User: Which surface does the binder cover on this target, AN1-type zinc finger protein 1-like from Neognathae?

Target: TERIYFQVFLPKGNKEKSKPMFFCSKWSIGKVVDFAASIASLKNDNNKSTSQKLRLCHTASGEALPFEHTLETWLSDKAYPLYNGGNIILEYLDNDVLFIEDTESYFS

Starting binder: QERRRELERELTFLYRFILRAMEANLKEAGLSDEGIRLVLSTFSKGYRRFRSSDPEKDEKHLFRRLDAIADEAIEAVLERIRRRRRQ

In silico complex, binder last:
């Protein structure tokens, strides 16, 4: 099982802008989110009926990664692969929102 | 000369990136503060040996090489813990 490293950019307003972490490539995106939220001490009510979910989002497309996918699926994606050692975004999104429009603001 | 300085800057960046990721992840995984310090110090020793040898030989694979050193450090400390629990 391969270790995958990301610089994880945290929700807007957080004290820390980003935090380096690693994850197992076989984990579901949901498990990655749970683990990252725990490391960063973020409120995570994803298992509850709430108006927002904490989502893991691709830095290039802004796309929120489906919770049931595995991380390795996205490492091998043909159009927008994630990269070991790359960047990824963790952000609260309304349930009907599927992507972040302004990903560049997380890097400044 | 400038190429060497760029290599050393990249090594320093990758070292710190991996070090901080290990610290955060091992704490979350429940390793004691003492165990974390041992892993980080073991990783740092391996990094210094790599950096002082011929790191430009692996210039295209620096991240992979440093991650391998980190993996060796984690495994070495876990083996020590397993050995102690058997006694």
């Amino acid at each position: 099982t391969e270790r995958i490293y990301f610089q994880v950019f945290l929700p807007k307003g957080n004290k820390e802008k980003s935090k380096p972490m690693f994850f197992c490539s076989k984990w579901s995106i949901g498990k990655v989110v749970d683990f990252a939220a725990s490391i960063a001490s973020l409120k995570n009510d994803n298992n509850k009926s709430t108006s927002q979910k904490l989502r893991l989002c691709h830095t290039a497309s802004g796309e929120a990664l489906p919770f049931e996918h595995t991380l390795e699926t996205w490492l091998s994606d043909k159009a927008y692969p994630l990269y070991n050692g790359g960047n990824i975004i963790l952000e609260y999104l309304d349930n009907d929102v599927l992507f972040i429009e302004d990903t560049e603001s997380y890097f400044s | 000369q400038e190429r060497r300085r760029e290599l050393e800057r990249e090594l320093t960046f990758l070292y710190r990136f991996i070090l901080r990721a290990m610290e955060a992840n091992l704490k979350e995984a429940g390793l004691s503060d003492e165990g974390i310090r041992l892993v980080l110090s073991t990783f740092s020793k391996g990094y210094r040996r790599f950096r002082s040898s011929d790191p430009e030989k692996d210039e295209k694979h620096l991240f992979r090489r440093l991650d391998a050193i980190a993996d060796e450090a984690i495994e070495a400390v876990l083996e020590r813990i397993r050995r102690r629990r058997r006694q």

Expert: It covers strands bearing R3, Y5 to Q7, K19 to F22 and G85, along with nearby loops and a helix bearing F35, S38 and I39. The binder meets them with helices 1 and 3. Every structure and binding effect here comes from computation, not experiment. Each round is compared with the parent, the best design so far.

User: Binder F17 lies against target Y5, F6, Q7, P20 and G85, A21 against Y5, P20 and M21, and D67 bonds to R3 and Y5. Say we engineer in F17Y, A21W and D67E. Gain, loss or no real change?

Expert: A large predicted loss, with no reliable placement of the binder. Tryptophan may crowd alanine's spot, but no replacement can be singled out.

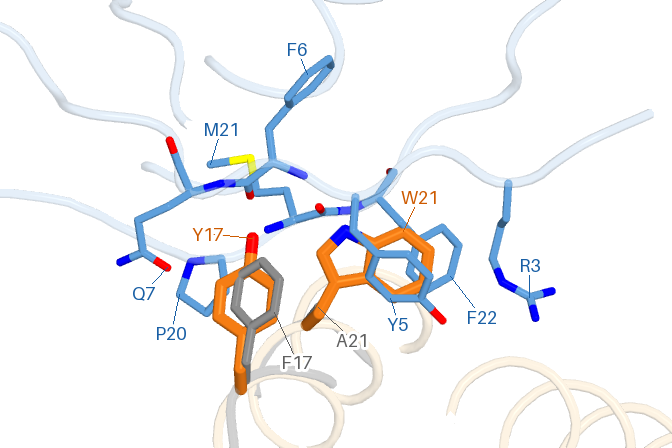
F17Y and A21W overlaid on the parent's pose near target Y5, P20 and M21, with old side chains gray, new ones orange and target residues blue. Dashes in these pictures mark polar contacts in a single prediction; the discussion ignores those that don't recur across predictions.

User: E28, in helix 1, touches target F35 and I39 and hydrogen-bonds to S38. Give me a call on E28R: keep, cut or indifferent?

Expert: Cut; predicted binding worsens. Arginine makes the same contacts, so they don't explain it. The reversed charge may be responsible.

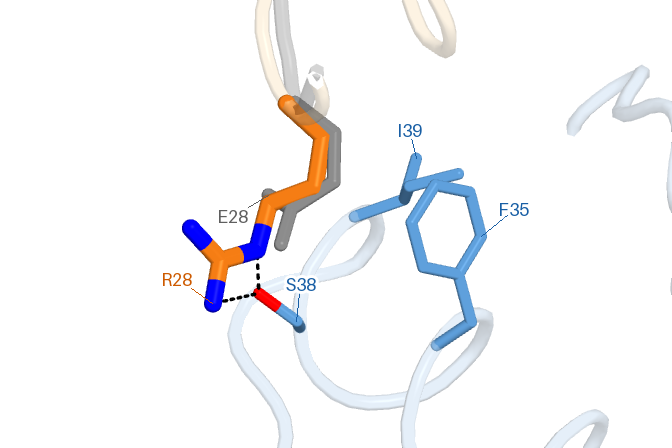
E28R beside target F35, S38 and I39.

User: R20, in helix 1, rests against target P20. Would R20K tighten or loosen the grip?

Expert: Neither, by prediction, so the parent stays. Lysine also reaches P20, suggesting that either long, positive side chain serves.

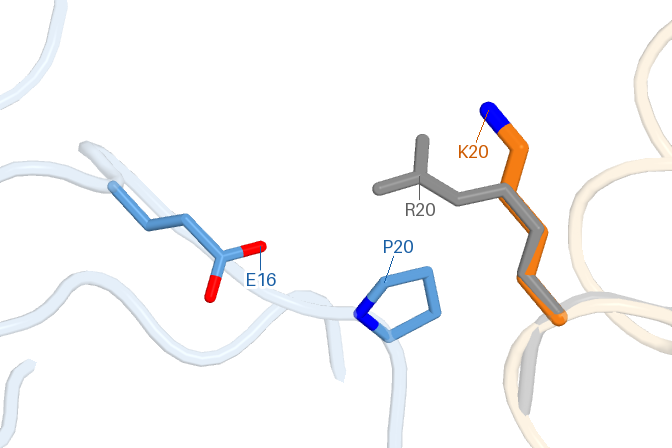
R20K with target E16 and P20.

User: I18, in the same helix, touches target Y5. What does I18K do to binding?

Expert: No real change is predicted, and it isn't adopted. Lysine still touches Y5, presumably with its hydrocarbon stem. Elsewhere, binder D67 trades its bonds to R3 and Y5 for one to N84, while binder I74 and E75 pick up R3, perhaps compensating.

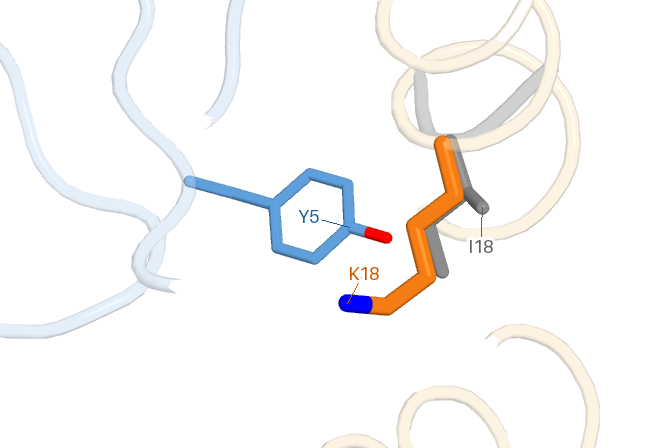
I18K next to target Y5.

User: A70, in helix 3, only grazes target Y5. Keep or cut A70N?

Expert: Cut; modelled binding weakens. Asparagine gains a hydrogen bond to Y5, but that may not repay the cost of stripping water from a polar group.

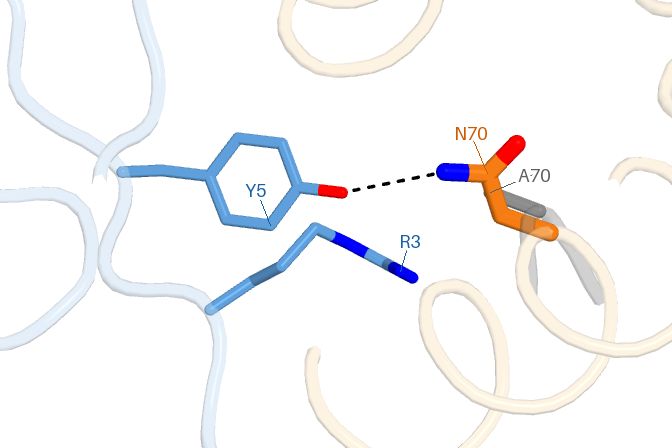
A70N near target R3 and Y5.

User: Back to F17, whose ring spans target Y5 to Q7, P20 and G85. Would F17V tighten or loosen the hold?

Expert: Loosen it greatly, the prediction says. Valine just brushes P20 and misses the rest. It seems too short to cover the strands as the ring does.

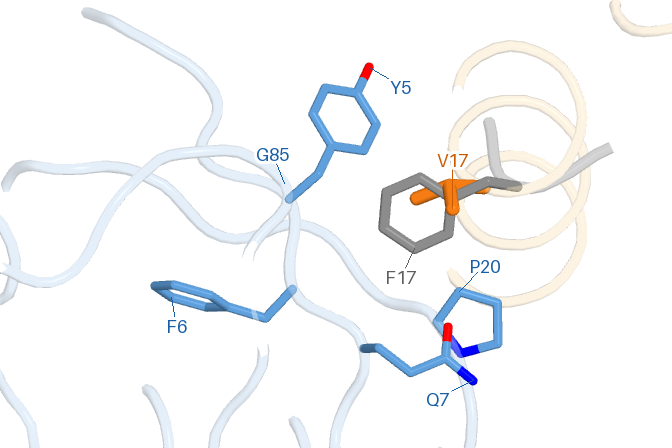
F17V with target Y5, F6, Q7, P20 and G85.

User: I18 touches target Y5, N25 hydrogen-bonds to the backbone of target F22, and F63, in helix 3, lies against Y5, N84 and G85. Gain or loss from I18E, N25Q and F63R together?

Expert: A large computed loss, leaving no dependable model of the complex. Two hydrophobic contacts become charged and a hydrogen-bonding side chain lengthens, so any of them could contribute.

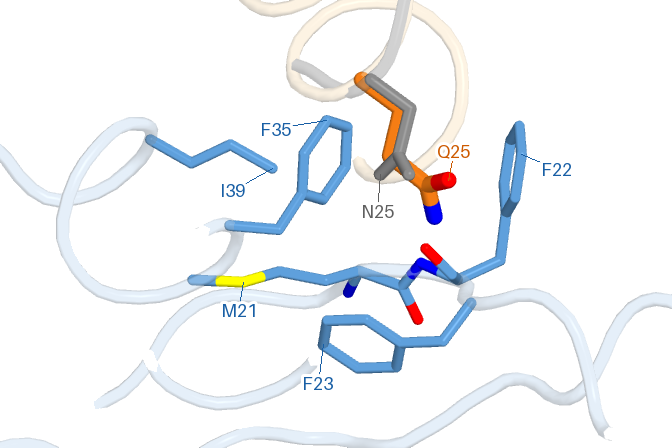
N25Q overlaid on the parent's pose near target M21, F22 and F35.

User: D71, in helix 3, touches target R3 and forms a salt bridge with it. Your call on D71E?

Expert: Keep; predicted binding improves, making this the parent. The salt bridge remains, and the extra methylene probably lets the acid meet R3 more comfortably.

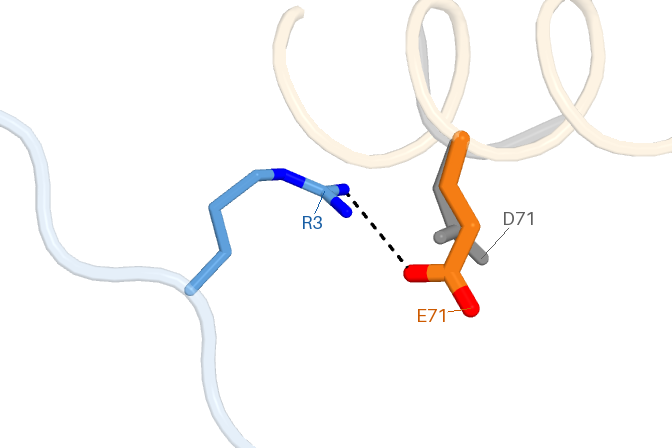
D71E facing target R3.

User: With E71 now paired with target R3, would E71Q tighten or loosen the grip?

Expert: Likely neither, in the model, so E71 stays. Glutamine lies against R3 and hydrogen-bonds to it. Being as long as glutamate but neutral, it suggests that reach matters more than charge here.

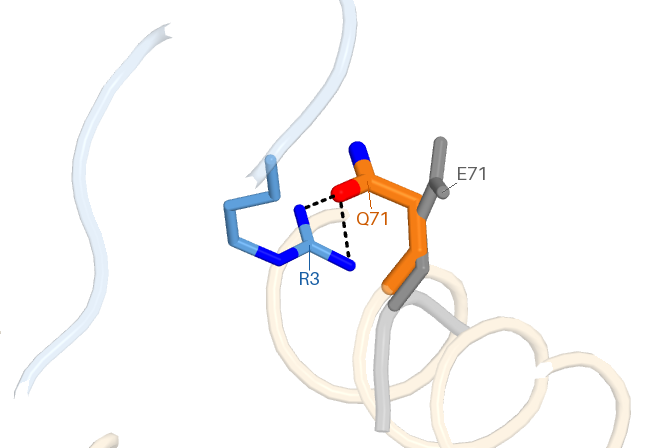
E71Q facing target R3.

User: F63 sits against target Y5, N84 and G85. Say we put in F63G. Gain, loss or no real change?

Expert: A large predicted loss. Glycine makes no lasting contact, and binder F17 loses G85. Removing the side chain probably leaves a gap, and glycine may also destabilize helix 3.

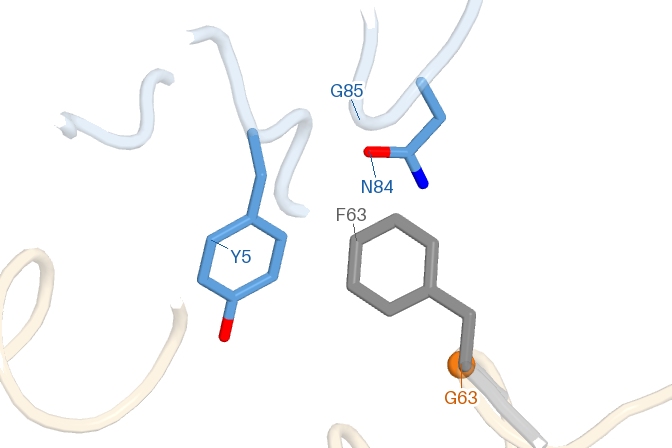
F63G with target Y5, N84 and G85.

User: Same phenylalanine, same target neighbors: keep or cut F63L?

Expert: Keep; modelled binding improves, and this becomes the parent. Leucine retains Y5 and N84, though both it and F17 now miss G85. The spot appears to need hydrophobic bulk, which leucine may supply with an easier fit than the ring.

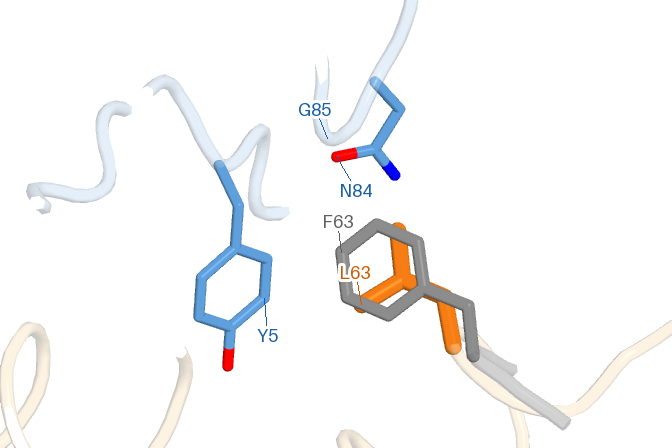
F63L with target Y5, N84 and G85.

User: I36, in helix 2, has no lasting contact with the target. Tighter or looser with I36V?

Expert: Neither is predicted, and the parent stands. Valine also stays clear of the target, so trimming a methyl group probably goes unnoticed.

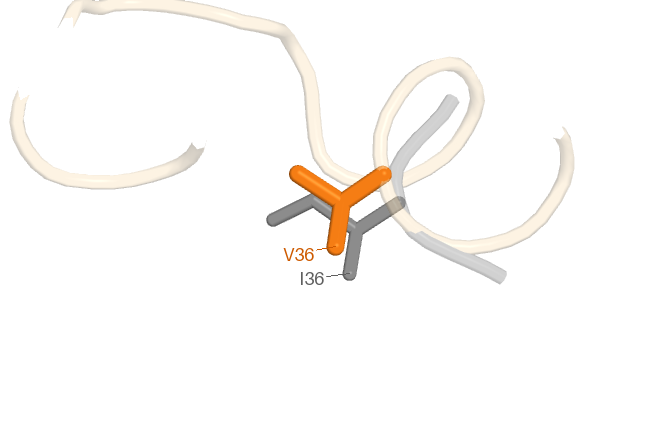
I36V, with no target residue close enough to draw.

User: F17 covers target Y5 to Q7 and P20, A21 meets Y5, P20 and M21, and N25 bonds to the F22 backbone. Gain or loss from F17Y, A21L and N25D?

Expert: A large predicted loss, with no trustworthy binding arrangement. As in the first round, F17Y accompanies a bigger residue at 21, so crowding is plausible, though neither is tested alone. Aspartate also lacks asparagine's hydrogen-bond donor.

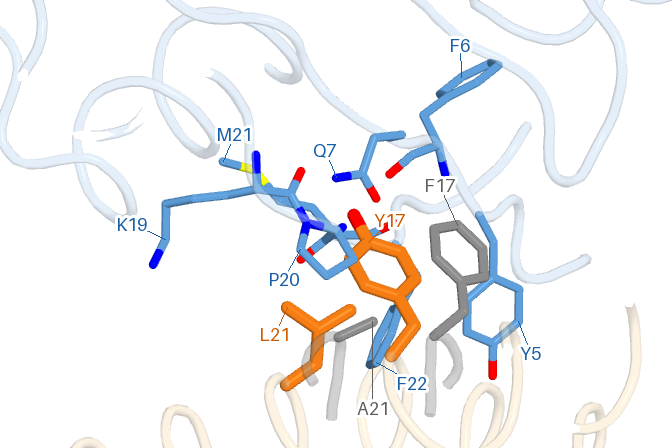
F17Y and A21L overlaid on the parent's pose near target Y5, Q7, P20 and M21.

User: E28 meets target F35, S38 and I39, D67 bonds to R3 and Y5, and E71 pairs with R3. What's the call on E28K, D67F and E71T?

Expert: Cut; computed binding is far worse. K28 keeps those neighbors and adds a bond to the S38 backbone. F67 settles against Y5 and N84, which binder L63 loses, and T71 hardly reaches R3. Both salt bridges to R3 are gone, which may account for part of the drop.

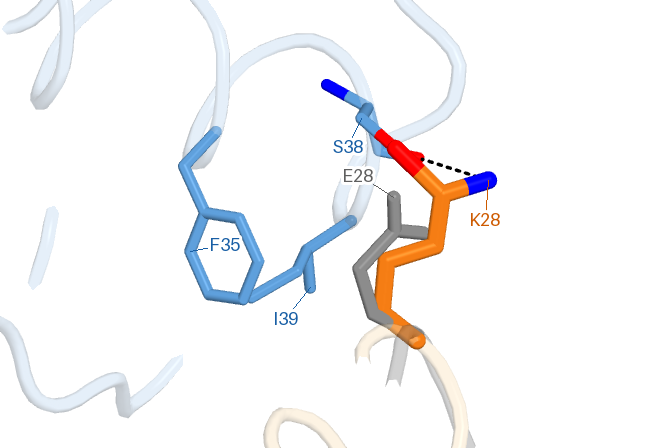
E28K beside target F35, S38 and I39.

User: Would E28K alone, at that F35, S38 and I39 patch, tighten or loosen the grip?

Expert: Loosen it in the prediction, though less than the combination, so the helix 3 replacements probably add harm. Lysine preserves glutamate's contacts, as arginine does. Both results suggest that positive charge is unwelcome at this position.

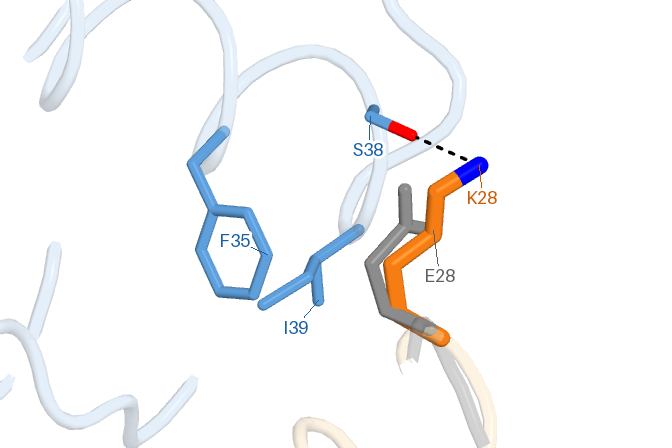
E28K alone, with target F35, S38 and I39.

User: A24, in helix 1, only skims target P20 and I39. Gain, loss or no real change from A24L?

Expert: A predicted gain, giving a new parent. Leucine nestles against target K19 and I39, probably filling space that alanine leaves empty. The gain comes even though binder R20 now sits near the like-charged K19.

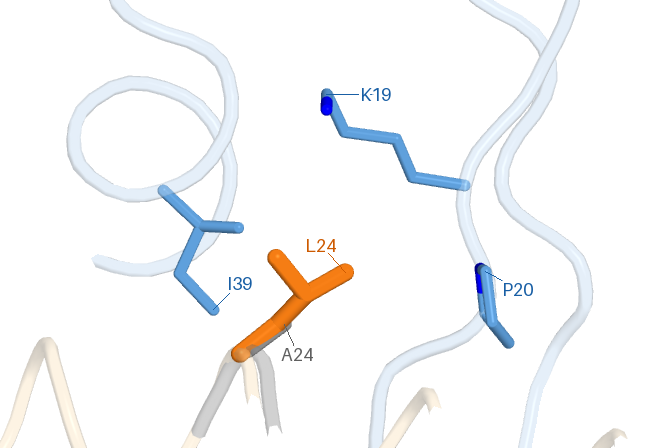
A24L with target K19, P20 and I39.

User: In helix 1, E10 and A29 make no lasting target contact, while N25 touches target F22 and bonds to its backbone. Keep or cut E10R, N25S and A29L?

Expert: Keep; predicted binding improves, and all three carry forward. R10 stays off the target. S25 preserves the F22 contacts and adds F35, while L29 reaches F22, W27 and F35. Binder M22 and L26 also close onto target F22, though E28 sits less snugly against S38 and L63 loses Y5. Better burial of the aromatic patch is a likely reason, but no single replacement can take the credit.

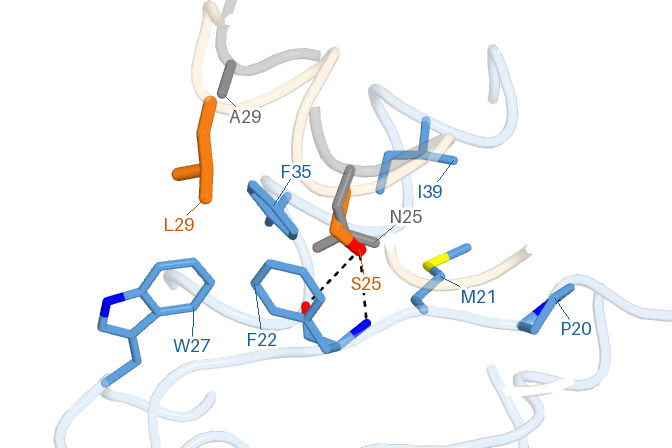
N25S and A29L with target F22, W27 and F35.

User: Which design comes out best overall?

Expert: That one, carrying E10R, A24L, N25S, A29L, F63L and D71E. Its interface is confidently modelled, and it is predicted to bind far better than the start.

Final binder: QERRRELERRLTFLYRFILRAMELSLKELGLSDEGIRLVLSTFSKGYRRFRSSDPEKDEKHLLRRLDAIAEEAIEAVLERIRRRRRQ

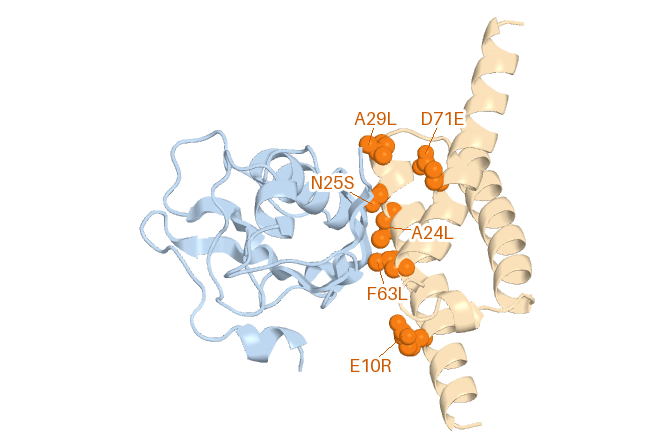
The final complex, with the target pale blue, the binder pale orange and side chains that differ from the start as orange spheres.

User: So what does this target want from a binder?

Expert: The predictions favor a mostly hydrophobic helix 1. Phenylalanine at 17 covers target Y5 to Q7 and P20, with a small alanine nearby at 21. Leucine at 24 reaches K19 and I39. Serine at 25 bonds to the F22 backbone and leucine at 29 meets F22, W27 and F35, although these two are only tested together. Glutamate at 28 bonds to S38. On helix 3, the predictions favor leucine at 63 near N84, and glutamate or glutamine at 71 to reach R3. Binder positions 18, 20 and 36 tolerate the replacements tried.

They disfavor valine at 17, glycine at 63, arginine or lysine at 28 and asparagine at 70. Enlarging 21 or removing both acids that face R3 also looks risky, though that evidence comes only from combined replacements.